Fitting a minibinder to a DUF6894 protein

The surface this binder covered was made of one side of a helix, some neighboring strands and a loop. It was rich in aspartate and glutamate, with a few arginines and nonpolar side chains among them. It belonged to the target, a DUF6894 domain-containing protein from Alphaproteobacteria.

Target sequence: MPRYYFDAYDQSDLTRDEEGIHCDLRSEIQERAIDALPDMARDALPNGPNHDFRIQVRDESDRVVFRATLTLTSEWFEGGPAR

Starting minibinder, 76 residues long: MDHFFHKYPPEERRIASRKFEALVNKVKEMKRRGKSKKELREYVRRFFEENPEYYSPSMVIVLRTWITKHLIKNYQ

The two are predicted to dock like this:
């Protein structure tokens, strides 16, 4: 039964998935990867004006088969509070 | 810990949070006893396999990632 490995990136900080999860369908891989991103963000944000989260999915041959990225950008304009 | 479970119904949130706290404490105890990284990861894997009703597969990804980052990655 095929296993897929869901590596998590918080900016450049990689947490490699050593255990993996059994998935039969493309939709399972996609939904699991994407659904993890909001919870990673809730855990880590706020943390600066720009922040990337990524789930990268590998098969048992270490080939990347899917990737999902969640990106925060923010900026101040003139007219906001001075401090 | 509670921020992981904010979308859970209150009763399920309480149970899932309590079980996860127990897992974290057990991993810390295993580290104090000198267990290997492999033994720690295996215990965590079995925990989620034995508790599928409390943790969705995507929540398992989030929680295993957190444990690995904060408890296992720099151990030994």
């Amino acid at each position: 039964m095929p296993r897929y490995y869901f590596d998590a990136y918080d900016q450049s900080d990689l947490t490699r998935d050593e255990e993996g999860i059994h998935c039969d369908l493309r939709s399972e891989i996609q939904e699991r990867a994407i659904d993890a991103l909001p919870d990673m963000a809730r855990d880590a944000l706020p943390n600066g004006p720009n922040h990337d989260f990524r789930i990268q999915v590998r098969d048992e041959s270490d080939r990347v088969v899917f990737r999902a990225t969640l990106t925060l950008t923010s900026e101040w304009f003139e007219g906001g509070p001075a401090r | 810990m509670d921020h992981f479970f904010h979308k859970y119904p209150p009763e399920e949130r309480r149970i899932a949070s309590r079980k996860f706290e127990a897992l974290v404490n057990k991993v810390k105890e295993m580290k104090r006893r000198g267990k290997s990284k492999k033994e720690l990861r295996e215990y965590v894997r079995r925990f989620f396999e034995e508790n599928p009703e409390y943790y969705s597969p995507s929540m398992v990804i989030v929680l295993r990632t957190w444990i690995t980052k904060h408890l296992i990655k720099n151990y030994q």

Every structure and outcome here was computed, and none was measured in a lab. The binder met the target mainly through its third helix, helped by its second helix and loops near either end. Each variant was made from, and compared with, the best design so far, called the incumbent.

The first mutation was His6Asp, in the binder's opening loop, where the histidine lay against target Arg42 and hydrogen-bonded to it. Computed binding was far weaker, and the variant could not be placed reliably on the target. Aspartate might seem a natural partner for arginine, but the surrounding acidic surface may have repelled it.

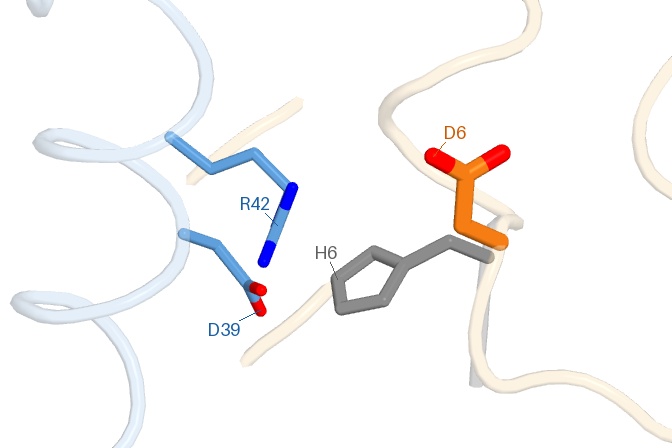
His6Asp near target Asp39 and Arg42, overlaid on the incumbent's pose, with the old side chain gray, the new one orange and target residues blue. In every panel, a dashed line is a polar contact in that particular model; the description keeps to bonds found in a majority of the models.

The next variant paired Phe4Met with Ile61Arg. Phe4, in the opening loop, touched target Asp43, while Ile61, on the third helix, nestled among target Phe6, Ile21 and Arg32. Carrying both, the design was predicted to be a far weaker binder than the incumbent, and no dependable binding position emerged. Pushing a charge into a largely nonpolar spot was a likely cause, though the two effects could not be separated.

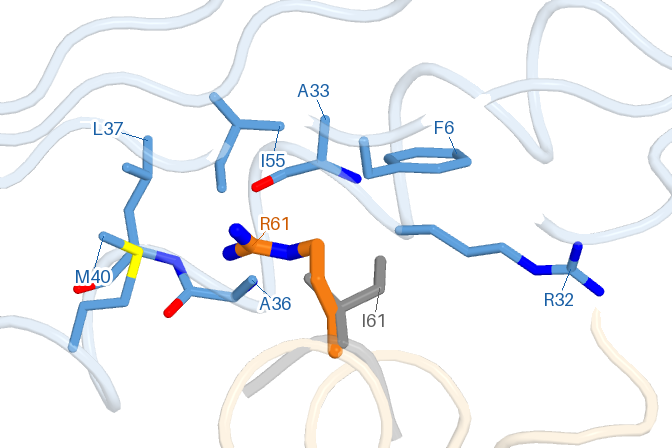
Ile61Arg overlaid on the incumbent's pose, among target residues including Phe6, Arg32 and Ala36.

Glu12Gln changed a residue on the first helix that had no consistent contact with the target. It yielded a binder modelled to grip more firmly, which became the incumbent. The glutamine made no lasting contact either, so direct interactions did not explain the gain. Shedding a negative charge may have eased the approach to an acidic partner.

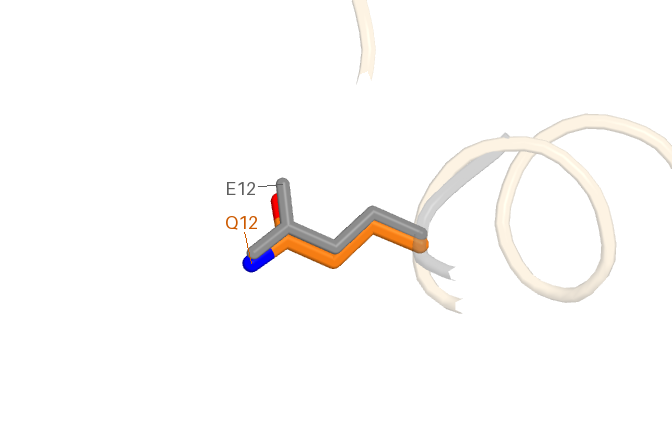
Glu12Gln, with no target residue near enough to draw.

Pro57Thr replaced a proline early in the third helix that rested against target Arg32. In its presence, predicted binding appeared greatly diminished. The threonine touched both Arg32 and Ile21 of the target, but binder Arg41 lost a salt bridge to target Glu19. Proline's rigid ring may have helped set the angle at which the helices met the surface.

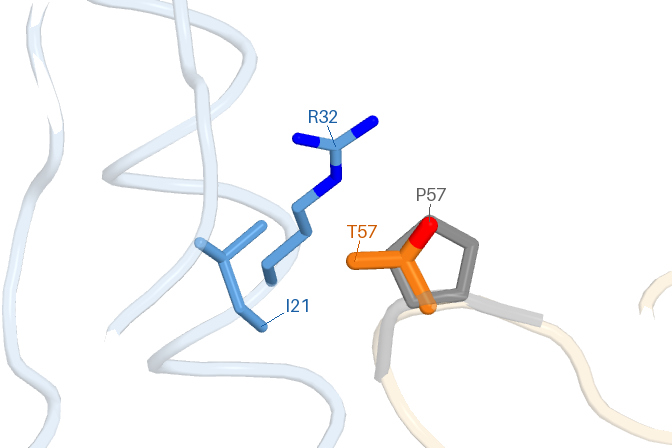
Pro57Thr beside target Ile21 and Arg32.

Val62Ile added one carbon to a third-helix side chain lying against target Ala36 and Asp39. The mutation was expected to strengthen the complex, and it joined Glu12Gln in the incumbent. Isoleucine kept the same partners, but contacts shifted around it. Binder Val60 now touched target Ile21, binder Lys69 reached target Thr15, and binder Trp66 hydrogen-bonded to target Asp43, which binder His3 and Phe4 let go. The extra bulk probably seated the helix more snugly.

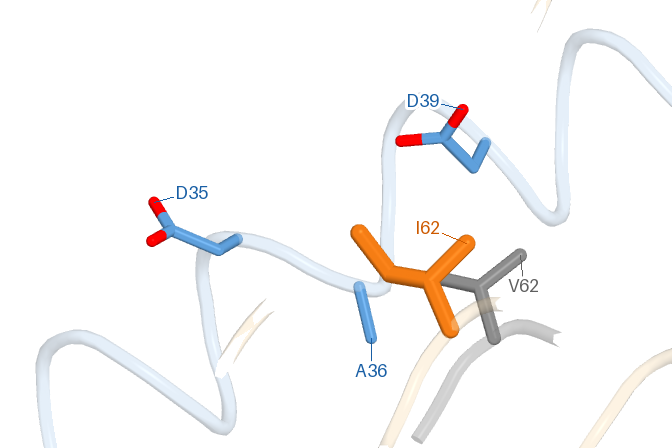
Val62Ile with target Asp35, Ala36 and Asp39.

Phe4Pro altered a loop residue that by now only grazed target Asp39. The computation gave much weaker binding. Proline did settle against Asp39, but the salt bridge from binder Arg41 to target Glu19 disappeared, as did the contact of binder Ser58 with target Asp35. A stiffer loop may have nudged the whole binder out of position.

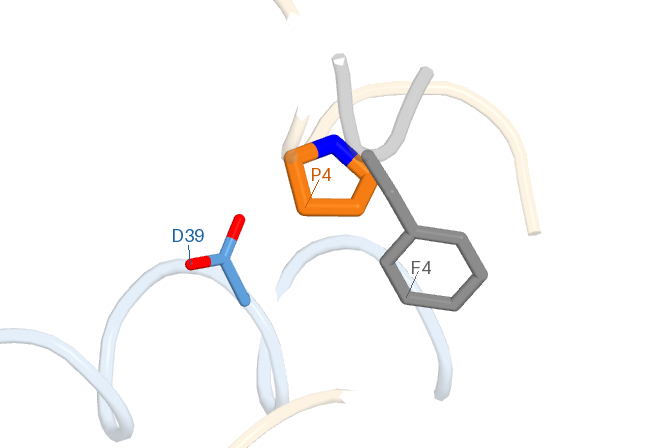
Phe4Pro next to target Asp39.

Trp66Lys put a positive charge on the third helix, where the tryptophan had hydrogen-bonded to target Asp43. With the lysine, the design was predicted to be a much weaker binder than the incumbent. A salt bridge to Asp43 formed, yet binder His70 lost its hydrogen bond to that residue and binder Ser58 parted from target Asp35. The broad, rigid ring probably offered support that a flexible chain could not, even with a matching charge.

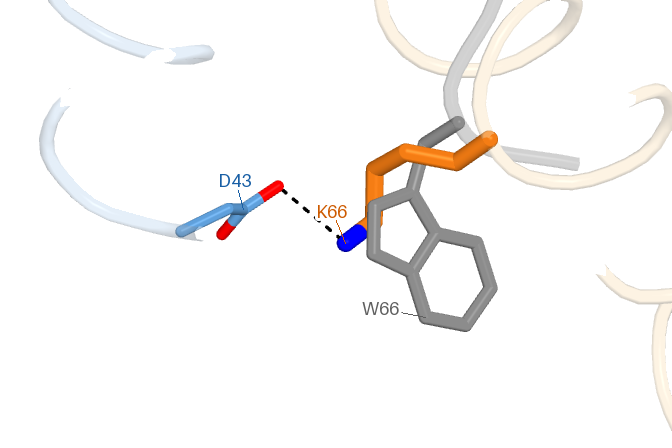
Trp66Lys and target Asp43.

Phe4Trp enlarged the loop's aromatic ring, which had been brushing target Asp39. The resulting binder was modelled to hold on far less firmly. Tryptophan lay against Asp39, but binder Trp66 and His70 lost their hydrogen bonds to target Asp43, and binder Lys69 left target Thr15. As with proline, closer contact at this position seemed to come at the expense of the third helix.

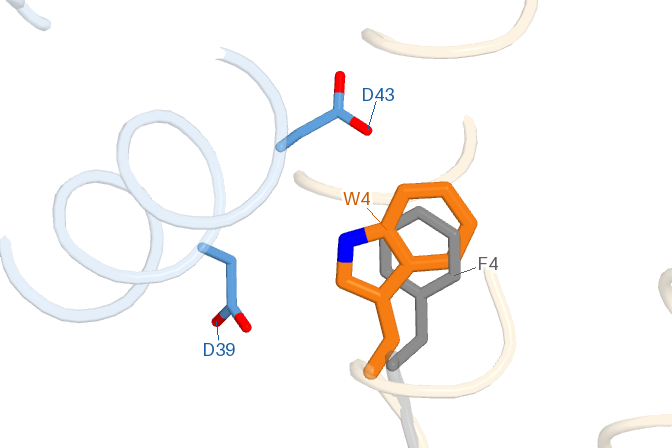
Phe4Trp near target Asp39 and Asp43.

Lys73Arg exchanged one positive residue for another in the binder's closing loop. The lysine formed a salt bridge with target Asp13 and hydrogen bonds to target Thr15 and the backbone of target Leu14. With arginine there, computed binding appeared sharply reduced. Those local interactions all survived, and binder His3 and Phe4 regained target Asp43. However, binder Arg41 lost its salt bridge to target Glu19, binder Val60 left target Ile21, and binder Trp66 lost its bond to Asp43. Accommodating the larger side chain may have tilted the binder.

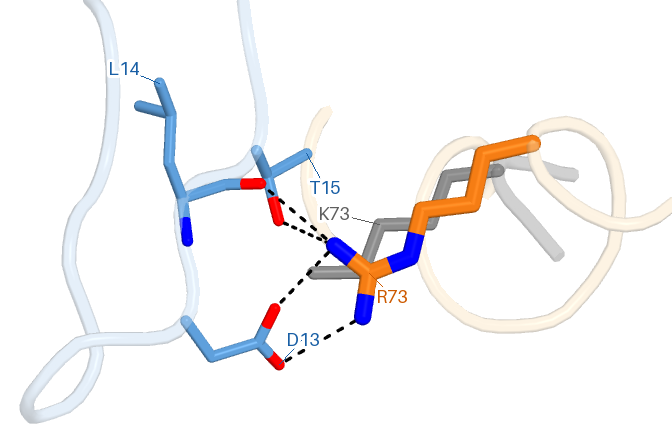
Lys73Arg alongside target Asp13, Leu14 and Thr15.

Arg64Ile replaced a third-helix arginine that reached into the target's loop, forming a salt bridge with Asp17, lying along Glu19 and hydrogen-bonding to the backbone of Gly20. This mutation was expected to weaken the complex severely, and the binder's placement became uncertain. The likely reason was that isoleucine could offer neither the charge nor the hydrogen-bond donors suited to this acidic loop.

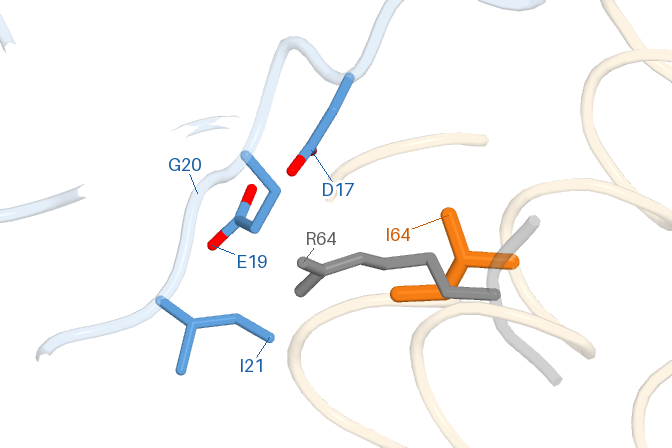
Arg64Ile with target Asp17, Glu19, Gly20 and Ile21.

Ile61Asp and Arg64Gln came together, changing the isoleucine that touched target Phe6, Ile21 and Arg32 and the arginine that held target Asp17, Glu19 and Gly20. Computed binding for the pair was far weaker, with no trustworthy arrangement of the two proteins. One mutation put an acid against nonpolar residues and the other removed a complementary charge, so either could have been responsible.

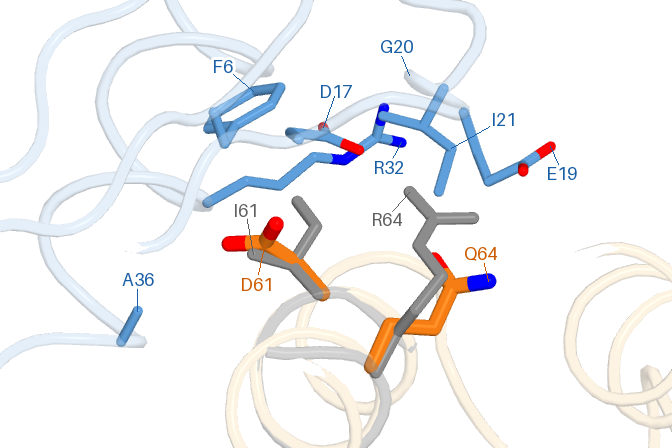
Ile61Asp and Arg64Gln overlaid on the incumbent's pose, near target residues including Phe6, Asp17, Glu19 and Ile21.

His3Asn made a smaller residue of a loop histidine that leaned on target Arg42. Carrying it, the design was predicted to bind far more weakly than the incumbent. Its position was too uncertain to assign contacts. Asparagine may have lacked the reach and flat ring needed to lie against the arginine.

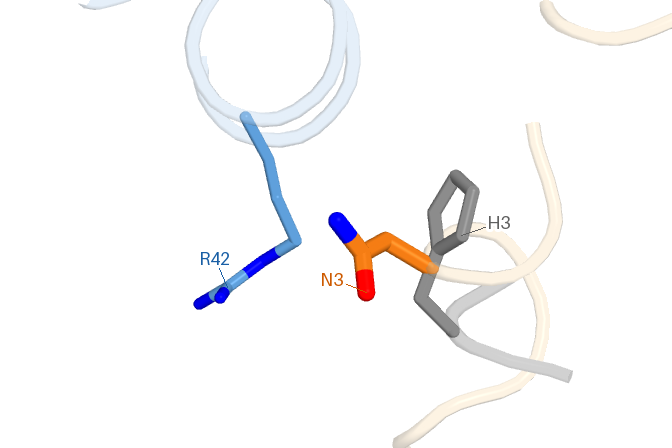
His3Asn beside target Arg42.

Another variant combined His3Tyr, at the same contact with target Arg42, with Glu53Gln, in a binder loop that had no regular contact with the target. The pair yielded a firmer predicted grip, and both mutations entered the incumbent. Tyr3 stayed against Arg42 and added a hydrogen bond to target Asp43, while Gln53 still had no stable partner. The tyrosine's ring and hydroxyl, the removal of another negative charge, or both may have helped.

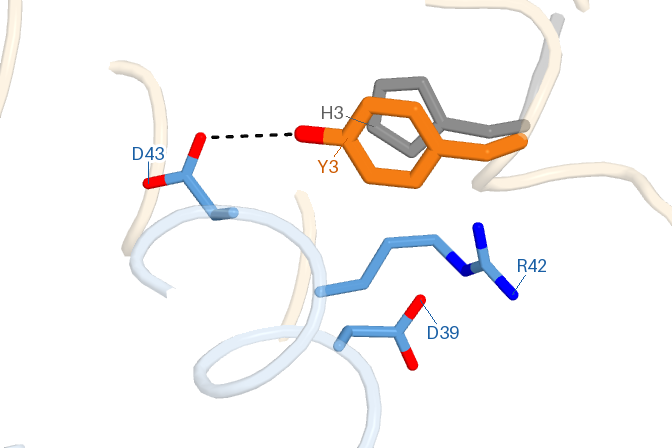
His3Tyr with target Asp39, Arg42 and Asp43.

Ile61Gly removed the side chain that sat among target Phe6, Ile21 and Arg32. In the presence of glycine, modelled binding appeared greatly diminished, and no convincing docking remained. Glycine probably left a gap and may also have loosened the helix. Like the arginine and aspartate tried here, it could not supply isoleucine's nonpolar bulk.

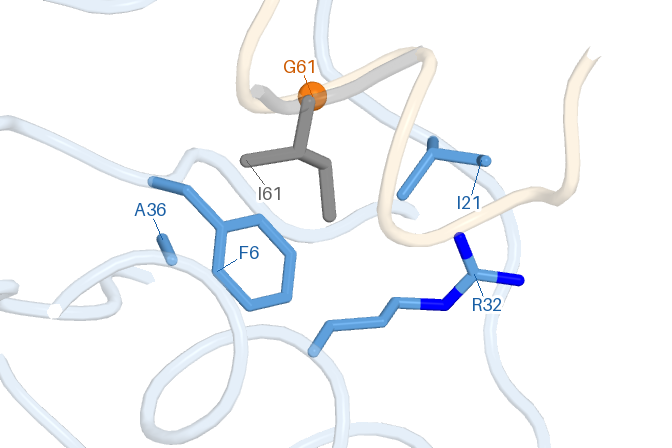
Ile61Gly among target Phe6, Ile21, Arg32 and Ala36.

Ile62Glu introduced an acid where the binder's isoleucine met target Ala36 and Asp39. It was expected to make the complex much weaker, and the prediction settled on no clear binding position. Glutamate probably matched the alanine poorly and was repelled by the nearby aspartates.

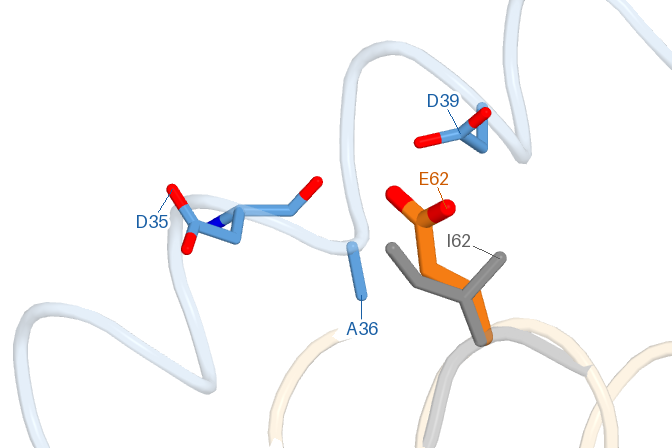
Ile62Glu overlaid on the incumbent's pose, near target Asp35, Ala36 and Asp39.

Ile62Leu was paired with Trp66Arg, altering both the contact with target Ala36 and Asp39 and the hydrogen bond to target Asp43. Computed binding was far weaker, and new contacts could not be established with confidence. Losing the tryptophan ring may have been enough, as the earlier lysine suggested, but leucine's different branching could also have mattered.

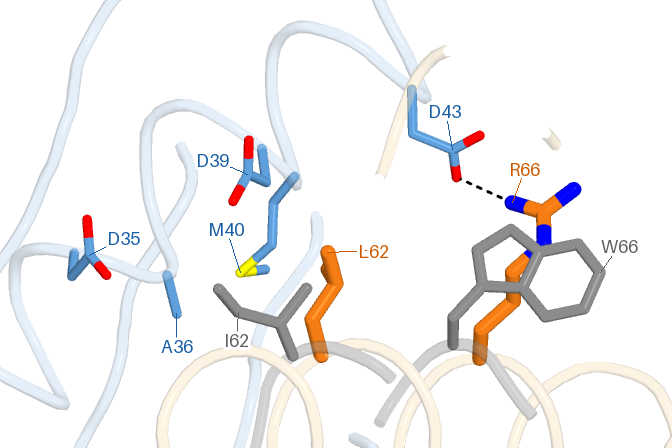
Ile62Leu and Trp66Arg with target Asp35, Ala36, Asp39, Met40 and Asp43.

The best design overall carried His3Tyr, Glu12Gln, Glu53Gln and Val62Ile. It was predicted to bind far better than the starting design, through a confidently modelled interface.

Final sequence: MDYFFHKYPPEQRRIASRKFEALVNKVKEMKRRGKSKKELREYVRRFFEENPQYYSPSMVIILRTWITKHLIKNYQ

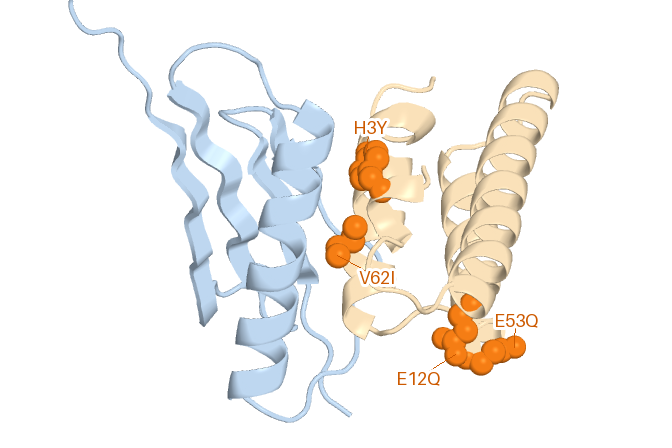
The final complex, with the target pale blue, the binder pale orange and side chains that differ from the start shown as orange spheres.

For this target, the predictions favored a third helix with a nonpolar center: binder Ile61 against target Phe6, Ile21 and Arg32, and binder Ile62 against target Ala36 and Asp39. Around it they favored well-placed positive residues, notably binder Arg64 at target Asp17 and binder Lys73 at target Asp13. Binder Arg41 and Lys69 also formed salt bridges, though neither was varied. Rings were preferred at several binder positions, with Pro57 by target Arg32, Trp66 at target Asp43, and Tyr3, Phe4 and His6 in the opening loop.

The predictions also leaned toward fewer acidic residues away from the contact surface. They went against new acids at the interface, charges or gaps in the nonpolar center, and swaps that kept or added a local contact while disturbing others, even one as mild as lysine to arginine.